Scientist: The target is a DUF3800 domain-containing protein from Actinomycetes: MDMESETSVLFNPAFCTLLLNKASANYEKKSGEALPVTFAFLILPSALHKPTREALPASTASSMWTWLTDHPILLMDFAERVRTFRPIAAAAITYGLRHAVLAGTPGAISAEKLRPQPRTLFPTQDWAACVKAAEFLGRWYGGTGADEATTLAHWGVRP

The starting minibinder is: MTLSEILEFALLIAAILNSSDDDEDDAEFDEKEAELRKELDRFERGEISPDEFVERFVRIFGLDDADEADLKILFDMLREYEREQRR

A model of the two together, with the target as the first chain:
Amino acid sequence: MDMESETSVLFNPAFCTLLLNKASANYEKKSGEALPVTFAFLILPSALHKPTREALPASTASSMWTWLTDHPILLMDFAERVRTFRPIAAAAITYGLRHAVLAGTPGAISAEKLRPQPRTLFPTQDWAACVKAAEFLGRWYGGTGADEATTLAHWGVRP
Amino acid sequence: MTLSEILEFALLIAAILNSSDDDEDDAEFDEKEAELRKELDRFERGEISPDEFVERFVRIFGLDDADEADLKILFDMLREYEREQRR
Repeated sequence: MDMESETSVLFNPAFCTLLLNKASANYEKKSGEALPVTFAFLILPSALHKPTREALPASTASSMWTWLTDHPILLMDFAERVRTFRPIAAAAITYGLRHAVLAGTPGAISAEKLRPQPRTLFPTQDWAACVKAAEFLGRWYGGTGADEATTLAHWGVRP
Repeated sequence: MTLSEILEFALLIAAILNSSDDDEDDAEFDEKEAELRKELDRFERGEISPDEFVERFVRIFGLDDADEADLKILFDMLREYEREQRR
């Protein structure tokens, strides 16, 4: 799989910060808390990985832990994708903070209001699919009740 | 590179840079979007250059604090579209 060629079109900081804004908003709605930066670093490469976003369940009622056990092939290279994507995720967070699309607290980010309405913004299938995945992942992470270390361990990522 | 992708990126930038402007409503943004679509049509017809489109984009949305990097990405997308159209 050529991760670099597909993600280069989607790697711009504006799009990645949009994904983090949507993930943060959905995490907050579900958990009542700002999105841990650790989770942002997991969510962004997940939403930008087509095989992963196509395998996501239809509902957050599906257990994340069971899903991870059921998709070991998706996890084989996940830790490497997280490491490779780290500079892009950091740039997206910085961009979002600079433009007040994200707000920061120690170790966490939250979503600021973003306009315009999403219905006119992304008519193309791939961009819309990434946004939908970011929203889903935000809710999913927000619903686990697990701390950062436990979540990293289940995703196979070292802190 | 398609004109839809160029428009989507431009509108994303505009939305991000205007996100702290509590006074702008959806109707005002829609009017600016309609004006930008007219400029994109002019660009497609060869009536304005990538530089002119970016300048008009900045003016339409009042983007005083746009990062040069964002505008360069938009400019590069327009240049890529032109390159593809030569064939």

All structures and binding changes here are computed predictions, not experimental observations.

What do the binder substitutions L17Y+I73T do in the first round?

Colleague: Predicted binding is stronger, so this becomes the template for further substitutions. Y17 rests against target H99 as leucine did, and its ring may suit histidine better. I73 grazed target N12 and P13, while T73 grazes only N12. Binder S19 gains a hydrogen bond to the target's R115 backbone, and binder D26 meets target P116. Neither substitution can be credited alone.

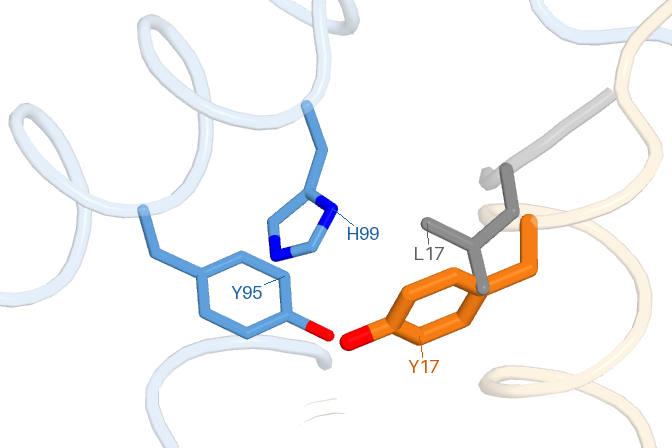
L17Y near target Y95 and H99, with the old side chain gray, the new one orange and target residues blue. Only one of the repeated predictions is pictured each time, with dashes for its possible hydrogen bonds; the discussion ignores those that don't recur across predictions.

Scientist: What about E8Q+L11Y, in the binder's first helix?

Colleague: The pair ranks better and is carried forward. E8 touched target L121, P123 and W127 and hydrogen-bonded to the T124 backbone, whereas Q8 lies mainly against F122 and W127. Binder position 11 trades target P118 for L121. Binder L12 also reaches target W127, though D26 loses its new contact. A neutral amide and an aromatic ring plausibly suit this largely nonpolar patch.

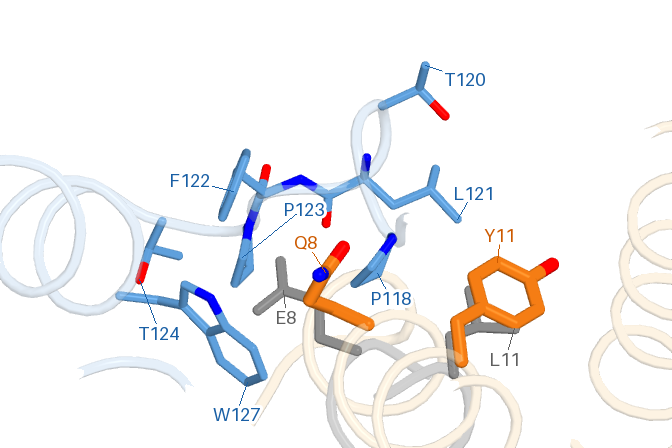
E8Q+L11Y with target P118, L121, F122, T124 and W127.

Scientist: And S20P, in the loop after that helix?

Colleague: It is predicted to improve binding and joins the template. Serine only brushed target R115, but proline nestles against K113, L114 and R115. Its ring offers more nonpolar surface and restricts the backbone, which may steady the binder loop.

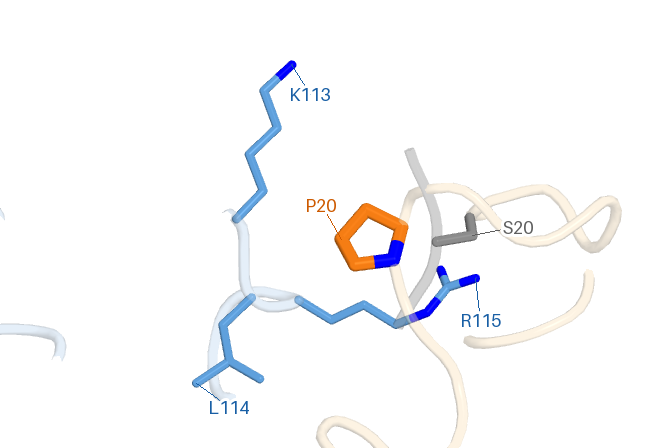
S20P beside target K113, L114 and R115.

Scientist: How does S4K+E5M+D51E+E80R fare?

Colleague: Predicted binding is stronger, and all four are kept. In the first helix, K4 retains serine's hydrogen bond to the target's F122 backbone and adds packing along F122, P123 and T124. M5 touches target T124 as glutamate did. In the fourth helix, R80 turns a glancing contact with target E4 into packing and a hydrogen bond to its backbone, perhaps also relieving repulsion between acids. Position 51, in the third helix, has no lasting target contact either way.

Binder Q8 gains a hydrogen bond to target T124 but draws away from L121 and P123, and binder T73 loses a hydrogen bond to target N12. The individual contributions cannot be separated.

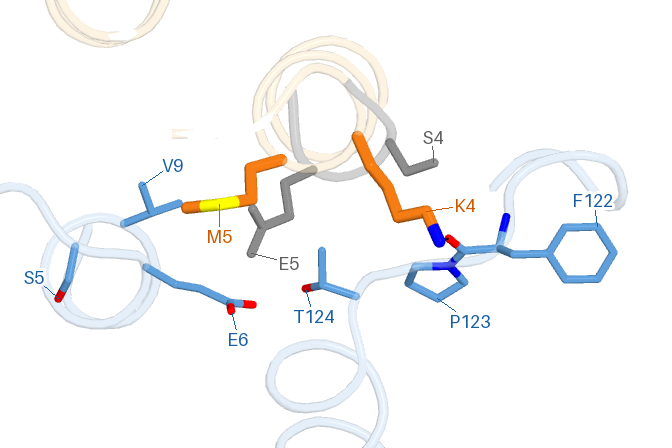
S4K+E5M with target S5, E6, V9, F122, P123 and T124.

Scientist: What happens with N18T+D67E, both in binder loops?

Colleague: It ranks far worse, so the template stays. The N18 backbone hydrogen-bonded to target R115, while D67 formed a salt bridge with target R98 and a hydrogen bond with H99. The variant cannot be placed reliably on the target, and this round alone does not show which substitution is responsible.

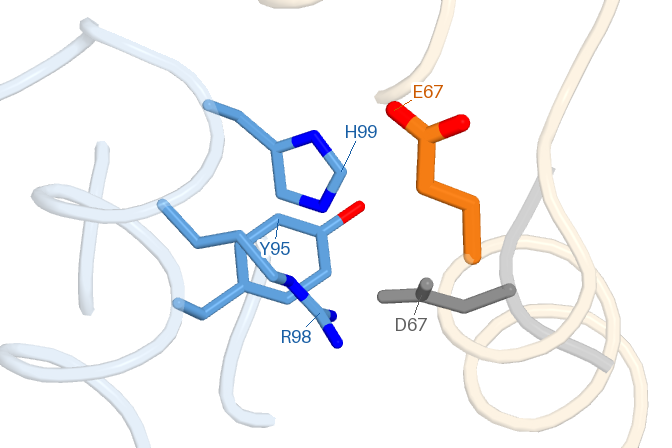
D67E near target Y95, R98 and H99.

Scientist: And Q8V+P20Q+E33M+D65E?

Colleague: Predicted binding is much weaker, and the set is dropped. Q8 hydrogen-bonded to target T124, P20 lay along target K113 to R115, and second-helix E33 touched target P118. Loop residue D65 had no steady partner. No dependable complex emerges, but valine lacks the polar amide and glutamine lacks proline's rigidity, so either could contribute.

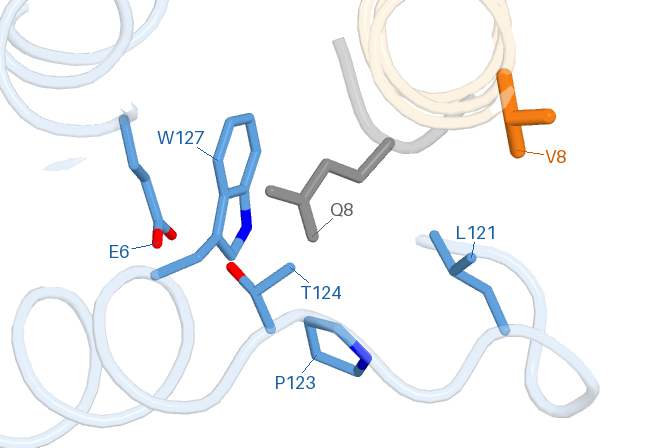
Q8V laid onto the earlier design's pose, near target E6, L121, P123, T124 and W127.

Scientist: What does Q8R+E24R do?

Colleague: It is predicted to impair binding severely and is not kept. Q8 sat against target T124 and W127, and the backbone of loop residue E24 hydrogen-bonded to target R115. The new arrangement is uncertain. Arginine might crowd position 8, or be repelled by target R115 at position 24.

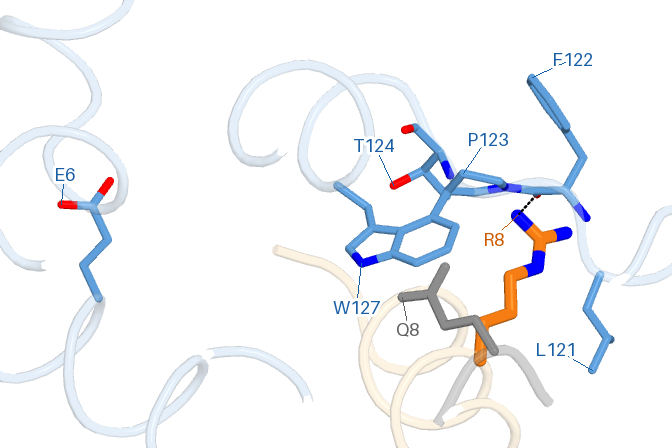
Q8R with target E6, L121, F122, P123, T124 and W127.

Scientist: How about E24L alone?

Colleague: That ranks far worse, with no trustworthy placement, and is discarded. E24 bonded to target R115 through its backbone, which leucine also has, so the contact does not explain the loss. Glutamate may support the loop's shape or provide favorable charge near that arginine.

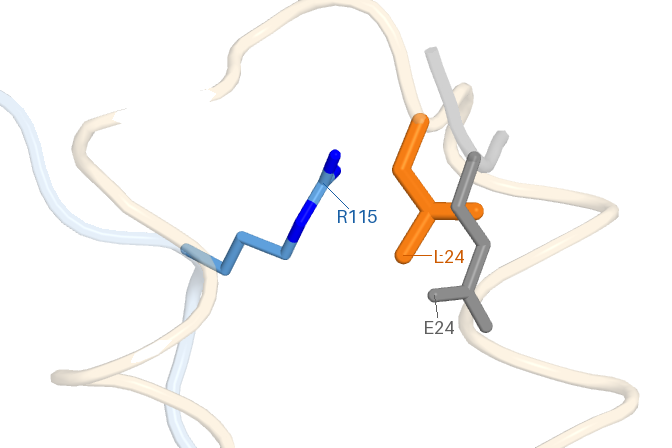
E24L beside target R115.

Scientist: What comes of L7M+R37K?

Colleague: Predicted binding is far weaker, leaving the template unchanged. L7, in the first helix, leaned on target L121, while R37, in the second, only skimmed T120 and L121. The variant's contacts are unresolved. Branched leucine may fit better than flexible methionine, but both substitutions are conservative and the size of the loss is unexplained.

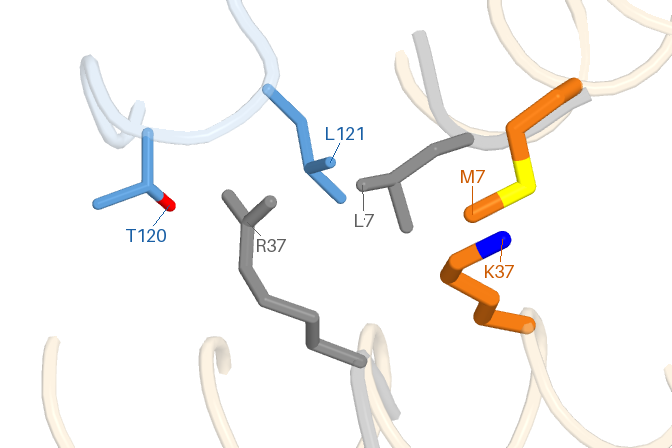
L7M+R37K near target T120 and L121.

Scientist: And D67E+K72E?

Colleague: It ranks about the same, so the template is retained. E67 preserves the salt bridge to target R98 and the hydrogen bond to H99, and adds packing against H99. Position 72, in the fourth helix, makes no persistent target contact before or after. In this combination, the longer acid appears able to do aspartate's job.

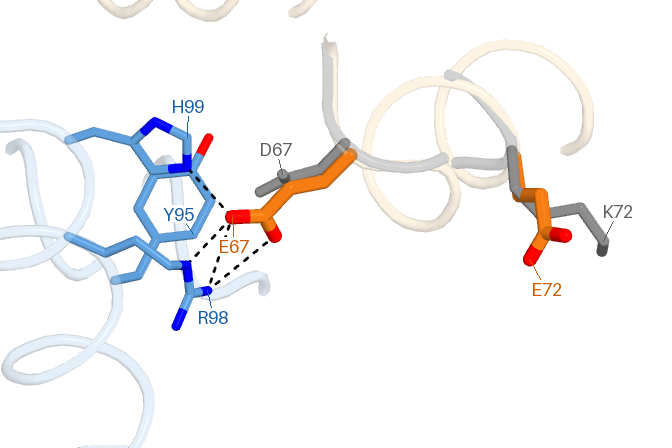
D67E+K72E with target Y95, R98 and H99.

Scientist: What does N18T do by itself?

Colleague: It is predicted to impair binding greatly and is rejected. T18 still hydrogen-bonds to target R115, as the N18 backbone did, but the binder shifts. Its P20 leaves target K113 and L114, and its Q8 stops packing against target T124. Threonine branches close to the backbone and may reshape the loop. This substitution could suffice to explain the N18T+D67E result.

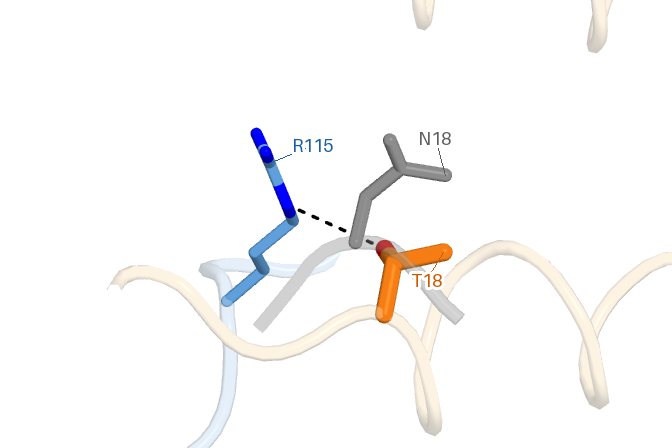
N18T beside target R115.

Scientist: How does F9M+E33D compare?

Colleague: It ranks much worse and is set aside. F9, in the first helix, lay against target N12, and E33 against target P118. With no credible bound arrangement, I can only suggest that losing the ring or shortening the acid removes useful packing.

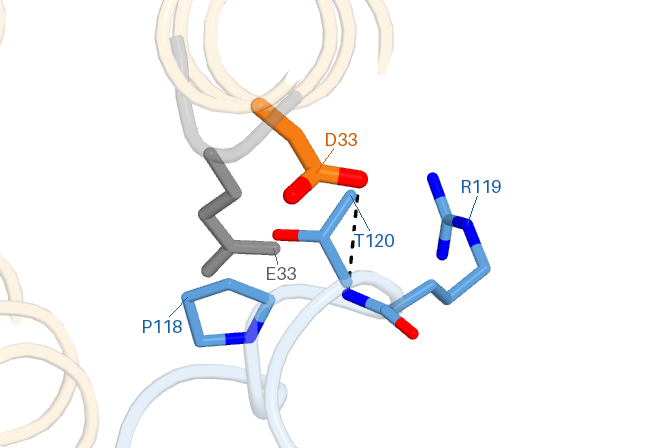
E33D near target P118, R119 and T120.

Scientist: And M5L+D67T+D70E+R80M?

Colleague: Predicted binding is far weaker, and none is carried forward. M5 touched target T124, D67 paired with target R98, fourth-helix D70 hydrogen-bonded to target Y95, and R80 engaged target E4. The new contacts cannot be assigned. Threonine cannot form the salt bridge and methionine lacks arginine's hydrogen-bond donors, but any of the four could matter.

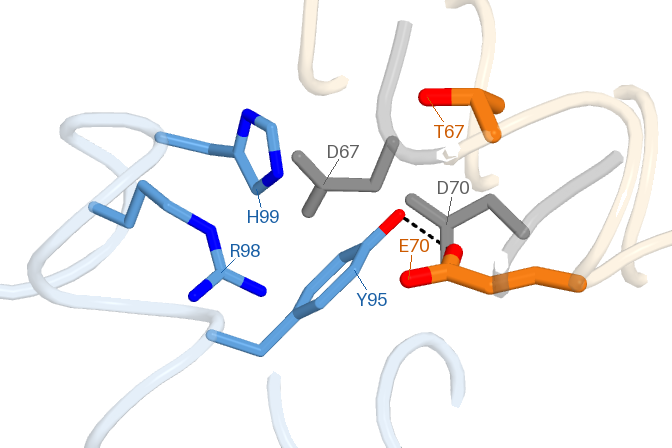
D67T+D70E with target Y95, R98 and H99.

Scientist: What about I16H+E33W?

Colleague: The pair ranks far worse, without a reliable placement, so the template stands. I16, in the first helix, fitted among target A14, Y95, H99 and V101, a largely nonpolar site that may disfavor polar histidine. Tryptophan could also be too bulky where E33 met target P118.

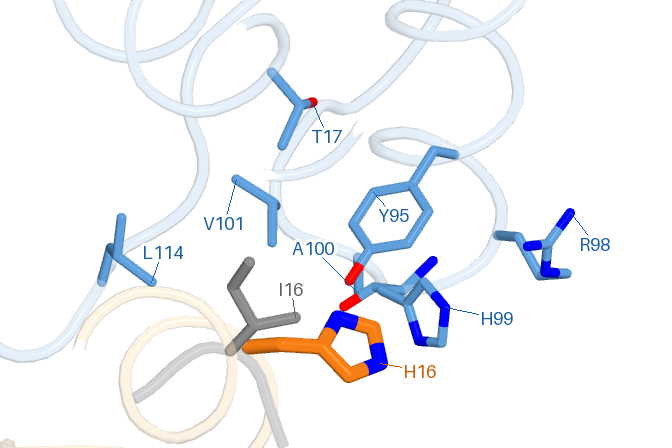
I16H laid onto the earlier design's pose, near target T17, Y95, H99, V101 and L114.

Scientist: What happens with D67E alone?

Colleague: Predicted binding is much weaker, and D67 stays. No convincing complex shows whether the bonds to target R98 and H99 survive. Since E67 made both alongside K72E, extra length alone cannot be the explanation. The result may reflect context or uncertainty in the prediction, and the contacts do not settle which.

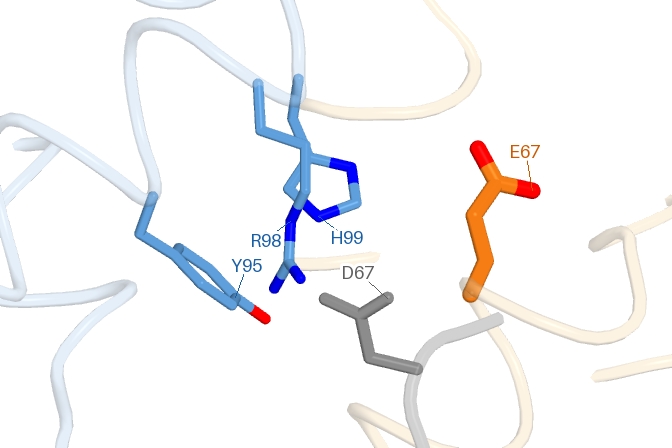
D67E beside target Y95, R98 and H99.

Scientist: And F9Q+A15Q, in the first helix?

Colleague: Predicted binding is essentially unchanged, and the pair is not adopted. Q9 replaces ring packing against target N12 with a hydrogen bond. Where A15 only grazed target L114 and R115, Q15 lies against R115 and Q117, hydrogen-bonding to Q117 and the R115 backbone. Binder M5 gains target L10, and binder Q8 gains L121 and P123 but loses a hydrogen bond to T124. Binder K4 loses packing against target F122 and T124. These gains and losses may cancel.

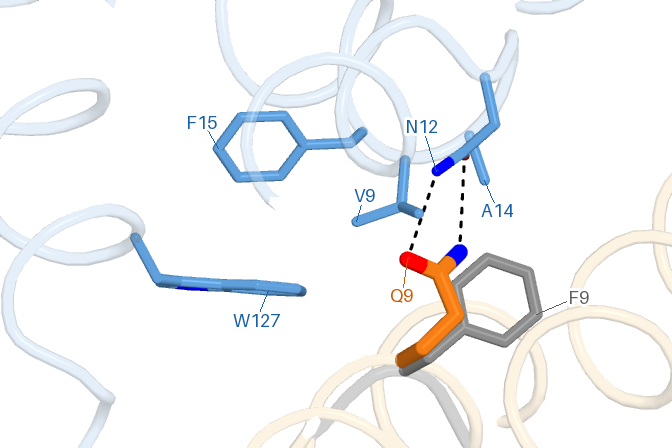
F9Q with target V9, N12, A14, F15 and W127.

Scientist: Which design is best overall?

Colleague: The template from round four, which ranks far better than the start and has a confidently predicted interface. It carries S4K+E5M+E8Q+L11Y+L17Y+S20P+D51E+I73T+E80R, giving: MTLKMILQFAYLIAAIYNSPDDDEDDAEFDEKEAELRKELDRFERGEISPEEFVERFVRIFGLDDADEADLKTLFDMLRRYEREQRR

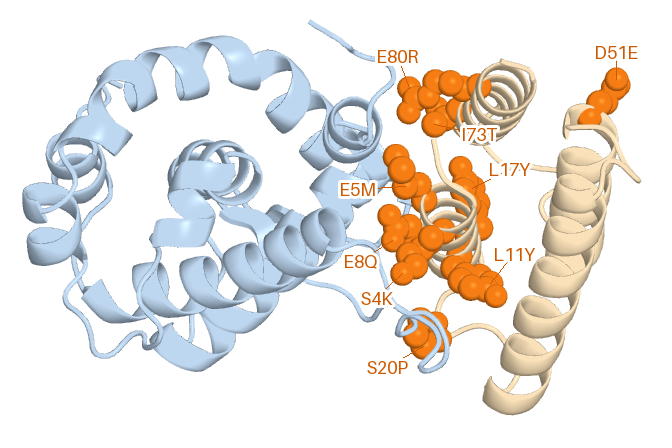
The final complex, with the target pale blue, the binder pale orange and side chains that differ from the start as orange spheres.

Scientist: So what does this target want from a binder?

Colleague: The predictions favor a first helix with a nonpolar face. Binder L7 and Y11 cover target L121, L12 meets target A14, F15, L18 and W127, and I16 and Y17 adjoin target H99. Alongside them, long K4 and neutral Q8 combine packing with hydrogen bonds to the target's F122 to T124 stretch. Position 9 need not be aromatic, at least alongside A15Q.

In the binder loop facing target R115, they favor asparagine at 18, proline at 20 and glutamate at 24, each supported by a single substitution. Elsewhere, the best design places aspartate at 67 against target R98 and H99, aspartate at 70 against target Y95, and arginine at 80 against target E4.

The predictions argue against N18T, E24L and D67E on its own. Valine or arginine at 8 and histidine at 16 are also suspect, though they appear only in combinations. Even conservative substitutions can sharply weaken predicted binding here, and new hydrogen bonds need not help when contacts elsewhere are lost.